# Reading a minibinder interface on a phage tail assembly protein

The target, a phage tail assembly protein from Pseudomonadota: MAETATQKPGVLKEVKLPSGAQAIFYRRKGVALINAQRKAGGDSSRVAFALLSEIVEVDGKPCLMEDFDEMDLFDVMRLSEELGELGKSGQTPKP

The starting minibinder, 82 residues long: SRKEELIREASAIMFKALMKRTGGDEALARRDLARVREVFREASEEDLEEQVRRLKKAEGKSENEVLSFLIAFIVSRSAAAQ

Co-folded model of the target and the binder:
């Protein structure tokens, strides 16, 4: 029974991207960084995208790490800025 | 100045990657590059030196790796900013 709708637990912030898409950043535990490092497969250049894929949904859909390779650059840059802002406060693992 | 030289060097690497990413759409690549250069101008000379080293290593691999290092740079700077 799901009628007593509650705010989705673990939402840290919602961001409107330059393209108009809506991004939701979720609170994740430190294991998300470990999972991101595993997804990156030892390629340190991919860790930031892997971490975004653990934390962020865009327009209500989870993102694969590879989705960011095709995304509007301004949107990806905004997601990156917002990820860094959360890391400053200790609310997300740092890449 | 040294910082301007670093920005030019990083920008050249980024432009090549952006041209490949956009399928040769120079106007879009230059629009994107202008925004990227704003990020470089805000960074310290020390951070830019490290970023140029990373971009040079990625340059021979793929445009996606070059862009991944740009994104990592932005995340790191945003986390450090006051």

The site is mostly helical, spanning target residues D43 to F49 and F68 to K88. It mixes hydrophobic side chains (F49, L73, V76, M77) with acidic ones (D43, D69, E81, E85). The binder meets it with helices 1, 2 and 4.

All structures and binding changes here come from computation, not experiment. Every mutation is in the binder, and each candidate is compared with the baseline, the best design up to that point.

## 1. I71M

Binder I71, in helix 4, rests against target F49, V76 and M77. Is I71M a good idea or a bad idea for binding?

A good idea: predicted affinity rises. Methionine keeps those contacts and adds target L73 and S80, probably because its longer, flexible chain fills the hydrophobic patch better. This candidate becomes the baseline.

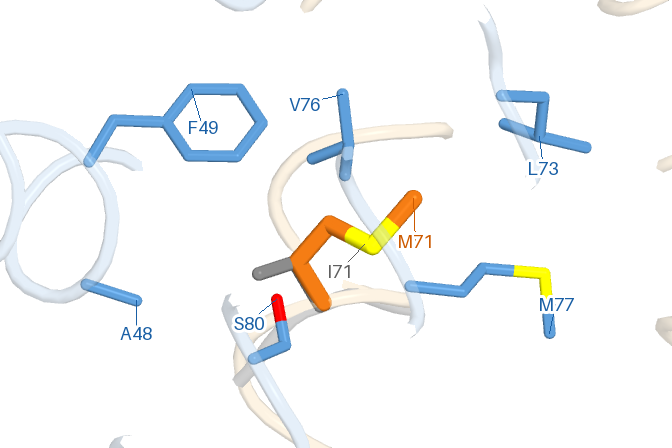
I71M, with the old side chain gray, the new one orange, and target residues including F49, L73 and M77 blue. In every panel, a dashed line is a polar contact in that particular model; the description keeps to bonds found in a majority of the models.

## 2. M71P/V75L

Binder M71 covers that patch, while V75, a turn along, touches target S80 and L83. Does the M71P/V75L candidate gain or lose affinity?

It loses a great deal of predicted affinity, and no reliable binding arrangement emerges. Proline tends to break helices, making it the likelier culprit, though the mutations are not separated. The baseline stands.

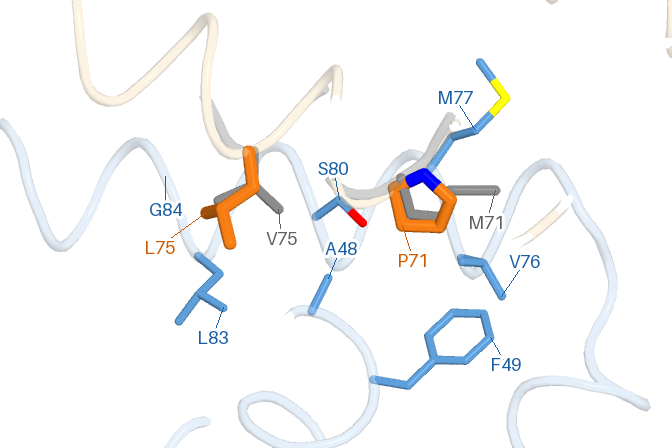
M71P/V75L beside target F49, M77, S80 and L83.

## 3. Q82F

Q82, in the binder's C-terminal tail, only grazes target K88. Is binding worse or better with Q82F?

Much worse in the prediction, which cannot place the binder with confidence. So faint an original contact does not explain the drop. Q82 stays.

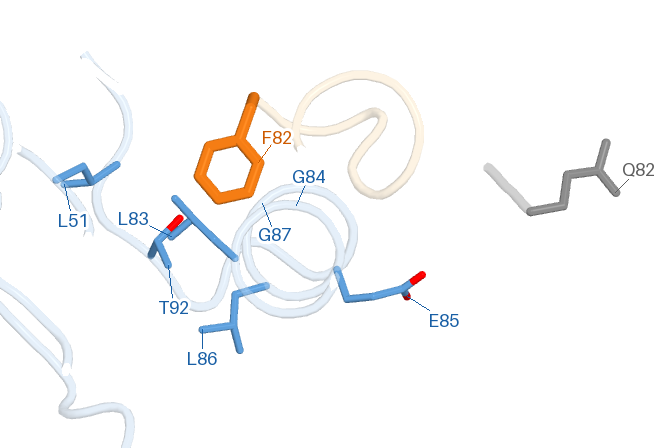
Q82F laid onto the baseline's pose, near target L83, G84 and E85.

## 4. M71K

Binder M71 lies against target F49, L73, V76, M77 and S80. Briefly, what does M71K do to binding?

It severely impairs modelled binding and leaves the pose uncertain. Lysine is long and flexible too, but burying its charge among hydrophobic residues is probably costly. Methionine remains.

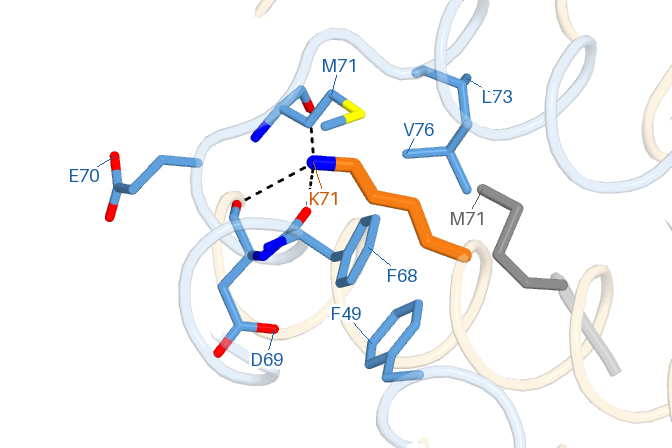
M71K with target F49, D69, L73 and V76.

## 5. R35M/E65N

Binder R35, in helix 2, leans on target F74 and M77 and forms a salt bridge with E81. Binder E65, in helix 4, sits near the like-charged target D43. If the baseline acquires R35M/E65N, which way does binding move?

Sharply downward, by prediction, with no dependable pose. Losing the salt bridge may outweigh any relief of repulsion, but neither mutation is tested alone. Neither is kept.

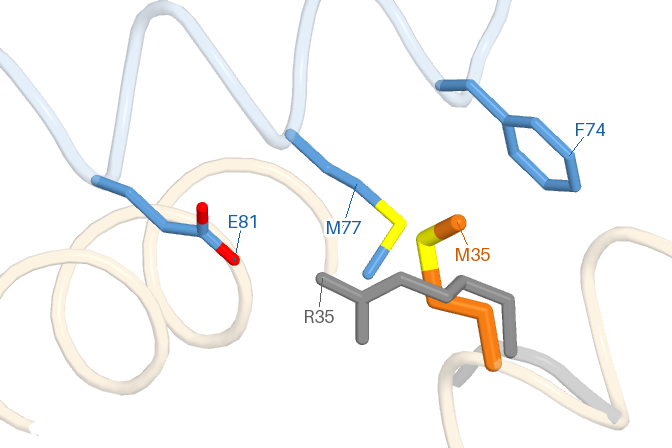
R35M laid onto the baseline's pose, by target F74, M77 and E81.

## 6. S68T/S78E

In helix 4, binder S68 touches target S45 and hydrogen-bonds to R46, while binder S78 nestles against target E81 and G84. S68T/S78E: good idea or bad?

Bad; computed binding drops steeply. Binder T68 touches target S45, R46 and F49 but lacks the hydrogen bond. Binder E78 keeps serine's neighbors while bringing negative charge near target E85, and binder M71 loses target L73. Repulsion and disturbed packing may both contribute. The serines stay.

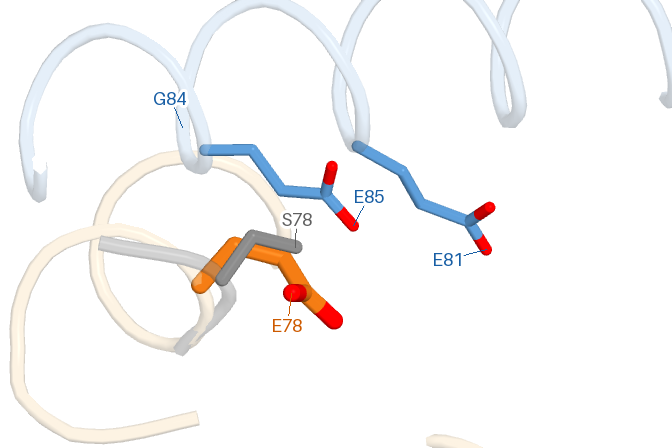
S78E among target E81, G84 and E85.

## 7. R21H/A79K

Binder R21, in helix 1, hydrogen-bonds to the backbone of target F68, D69 and M71. Binder A79, in helix 4, sits against target G84. Does R21H/A79K gain or lose affinity?

It is predicted to lose heavily, with no convincing complex. Histidine may be too short to reach that backbone, and lysine may crowd the close approach to the glycine. The baseline is unchanged.

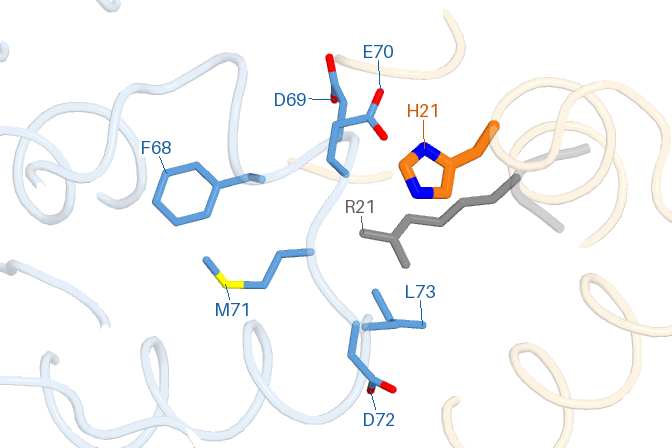
R21H facing target F68, D69 and M71.

## 8. R21L

Binder R21 donates its hydrogen bonds where a target helix gives way to a loop. Is binding worse or better with R21L alone?

Far worse, as modelled, and the binder's placement is unresolved. Leucine's side chain cannot donate hydrogen bonds, which suggests that arginine's hold on the target backbone matters. R21 is retained.

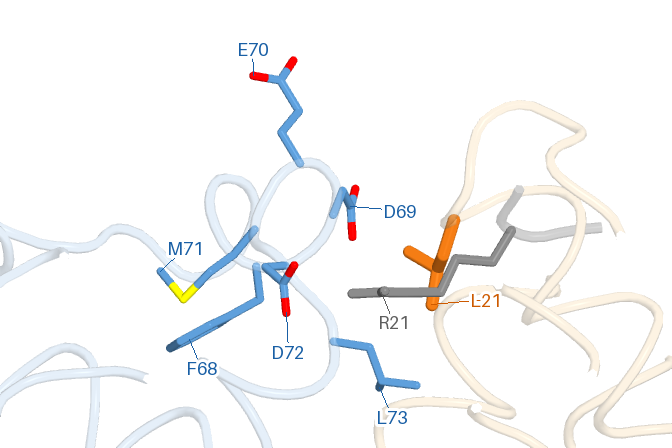
R21L near target F68, D69 and M71.

## 9. E65R/A72N

Binder E65 still faces target D43, and binder A72, also in helix 4, just brushes target A48. In brief, how does E65R/A72N affect binding?

It improves predicted binding. Binder R65 contacts target D43 and forms a salt bridge with it, binder N72 hydrogen-bonds to the backbone of target S44, S45 and A48, and binder A79 picks up target K94. Turning repulsion into attraction and pairing with backbone groups could both help, though their shares are unknown. Both mutations join the baseline.

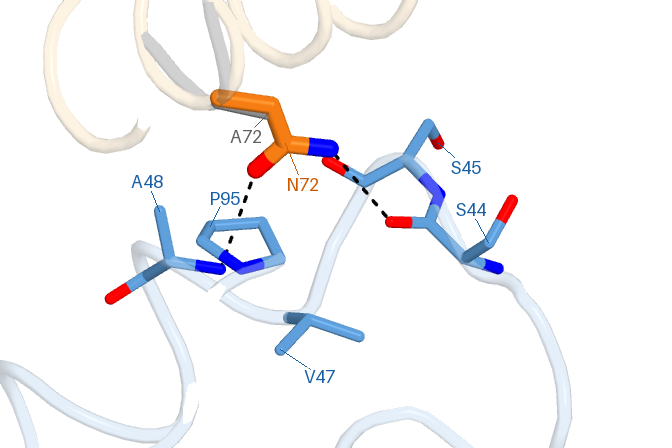
A72N next to target S44, S45 and A48.

## 10. M71A

Binder M71 now contacts target F49, V76, M77 and S80. Supposing the baseline takes on M71A, where does binding go?

Far downward, the prediction says, and no trustworthy pose remains. Alanine suits a helix, so the likely problem is that its methyl group leaves the hydrophobic patch unfilled. M71 stays.

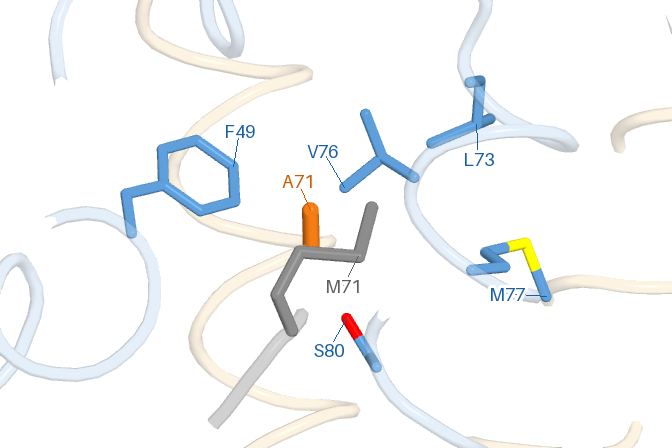
M71A opposite target F49, V76, M77 and S80.

## 11. L67A/N72Y

In helix 4, binder L67 has only a glancing contact with target L73, while binder N72 bonds to the backbone of target S44, S45 and A48. Is L67A/N72Y a good or bad idea?

Bad: expected affinity falls sharply and the docking becomes doubtful. Tyrosine may be too bulky for asparagine's niche, and trimming L67 could loosen the binder's own fold. The pair is set aside.

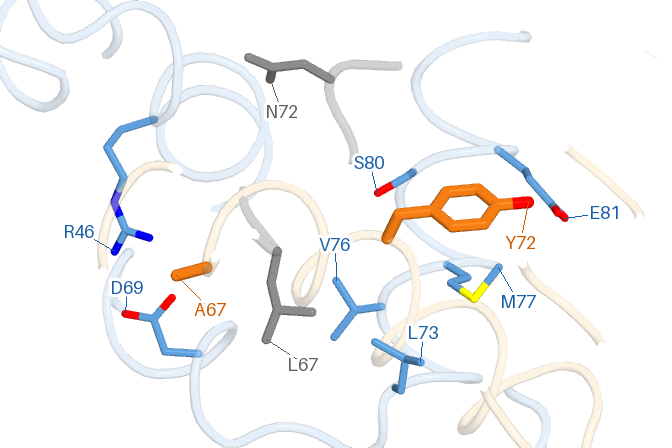
L67A/N72Y laid onto the baseline's pose, with target R46, D69, L73 and M77.

## 12. F69A/I74V

Also in helix 4, binder F69 rests on target S45, and binder I74 meets target M77, S80 and E81. Does F69A/I74V gain or lose affinity?

It gains predicted affinity. Binder V74 keeps isoleucine's partners, while A69 only skims target S45. Binder S68 trades packing against S45 for a hydrogen bond to its backbone, binder R65 now touches the like-charged target R46, and binder V36 loses target M77. Smaller side chains may let the helix settle better, but these mixed changes offer no clear explanation. This is the new baseline.

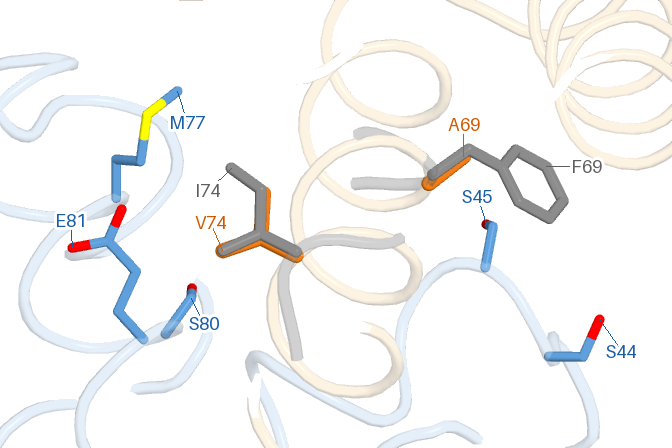
F69A/I74V alongside target S45, M77, S80 and E81.

## 13. V74R/A79L

Binder V74 fits against target M77, S80 and E81, and binder A79 against target G84. Is binding worse or better with V74R/A79L?

Much worse by computation, without a credible bound structure. Both replacements add bulk where the helices run close together, so either could force them apart. The baseline holds.

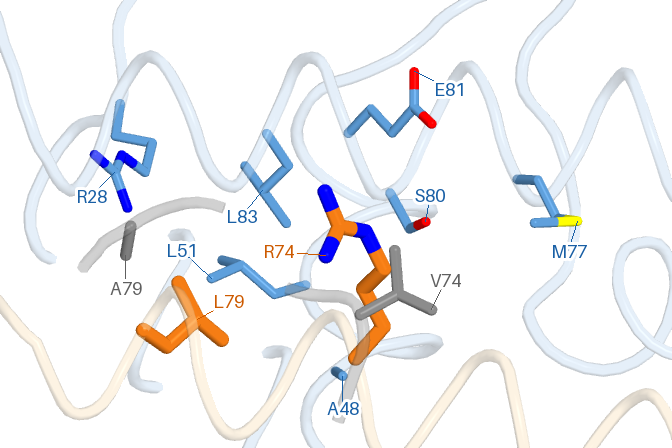
V74R/A79L with target M77, S80, E81 and L83.

## 14. R21F/V75I

Binder R21 now bonds to the backbone of target D69 and M71, and binder V75 touches target S80 and L83. Briefly: R21F/V75I and binding?

Predicted binding suffers badly, and the pose is in doubt. Like leucine, phenylalanine cannot supply arginine's hydrogen bonds, which could account for the loss. The effect of V75I itself is unknown, and neither is carried forward.

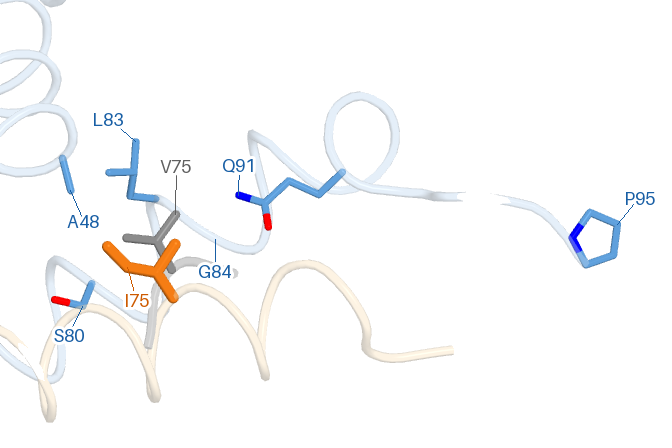
V75I near target S80, L83 and G84.

## 15. V74L

Binder V74 contacts target M77, S80 and E81. If the baseline acquires V74L, which direction does binding take?

Steeply downward in the model. Leucine keeps target M77 and S80 but loses E81. Binder S68 and S78 lose hydrogen bonds to target S45 and E85, respectively, although binder R21 regains target F68 and binder S68 and N72 gain packing against target S45. Valine and isoleucine both branch at the beta carbon, so leucine's more distant branch may shift the helix. V74 stays.

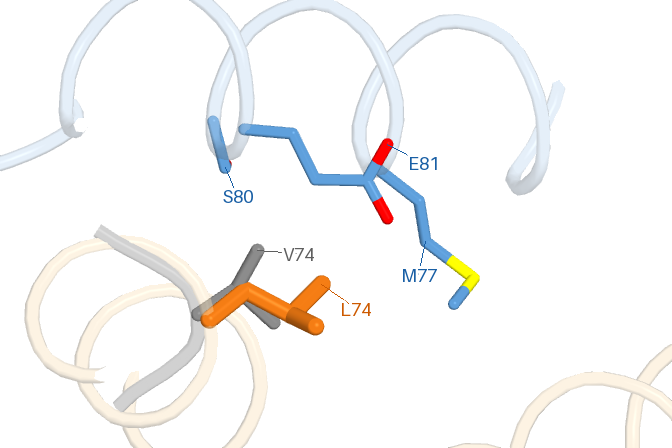
V74L against target M77, S80 and E81.

## 16. R35Y/M71T

Binder R35 lies over target F74 and M77 and pairs with E81, while binder M71 spans target F49, L73, V76, M77 and S80. R35Y/M71T: good idea or bad?

Bad; predicted affinity plunges, and no firm pose is found. Tyrosine cannot form the salt bridge, and threonine is short and polar for the hydrophobic patch. Either could be responsible, and neither is adopted.

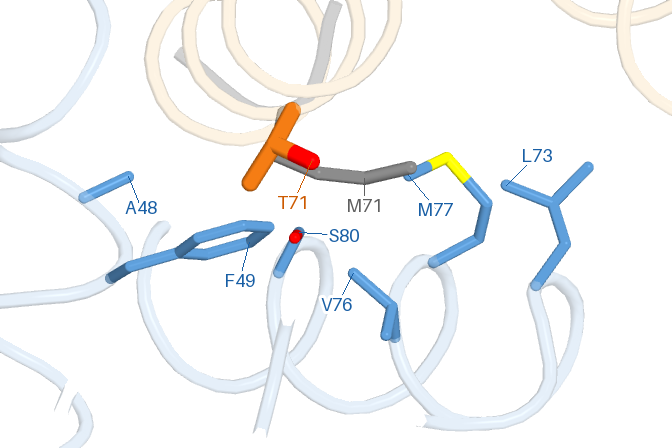
M71T facing target F49, L73, V76 and M77.

## 17. R65A

Binder R65 forms a salt bridge with target D43 and touches the like-charged R46. Does R65A gain or lose affinity?

It loses much of its predicted affinity. Alanine makes only a faint contact with target S45. The salt bridge and packing apparently outweigh any repulsion from R46, so arginine is kept.

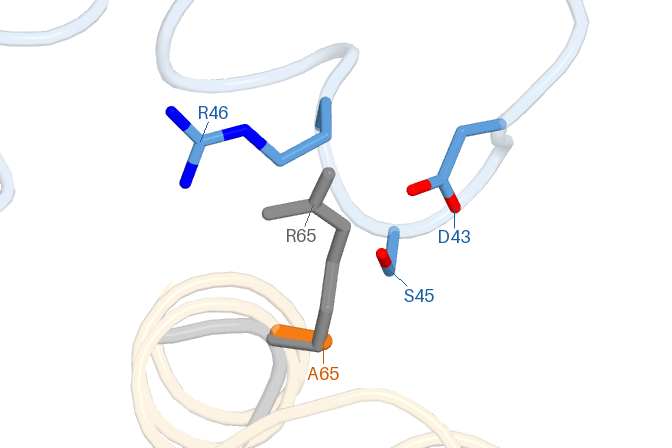
R65A with target D43, S45 and R46.

## The resulting design

Candidate 12 is the best overall, carrying E65R/F69A/I71M/A72N/I74V. It is predicted to bind far better than the starting design, with a confidently modelled interface.

Its sequence: SRKEELIREASAIMFKALMKRTGGDEALARRDLARVREVFREASEEDLEEQVRRLKKAEGKSENRVLSALMNFVVSRSAAAQ

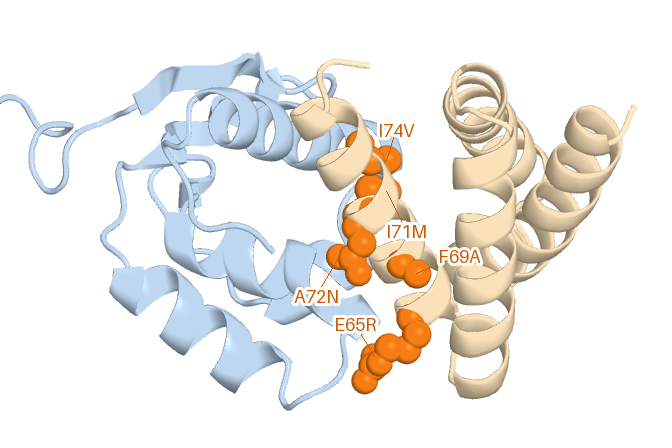
The final complex, with the target pale blue, the binder pale orange, and side chains that differ from the start as orange spheres.

## What this target wants

The predictions favor a long, flexible, hydrophobic side chain at binder position 71, covering target F49, L73, V76 and M77. Methionine improves on isoleucine there, while lysine and alanine fare far worse.

Around that center, they favor binder R21 bonding to the backbone of target D69 and M71, and binder R65 pairing with target D43. Single mutations support both. The salt bridge from binder R35 to target E81 and the backbone bonds from binder N72 also look useful, though those positions change only in pairs.

Elsewhere on binder helix 4, compact residues appear to suit the target: serine at 68 and 78 for hydrogen bonding, valine at 74 and 75 for packing, and alanine at 69 and 79. Leucine at 74 and phenylalanine at 82 are disfavored even alone. On weaker evidence from paired mutations, the predictions also argue against proline within this helix, added bulk opposite target G84, and negative charge near target D43 or E85.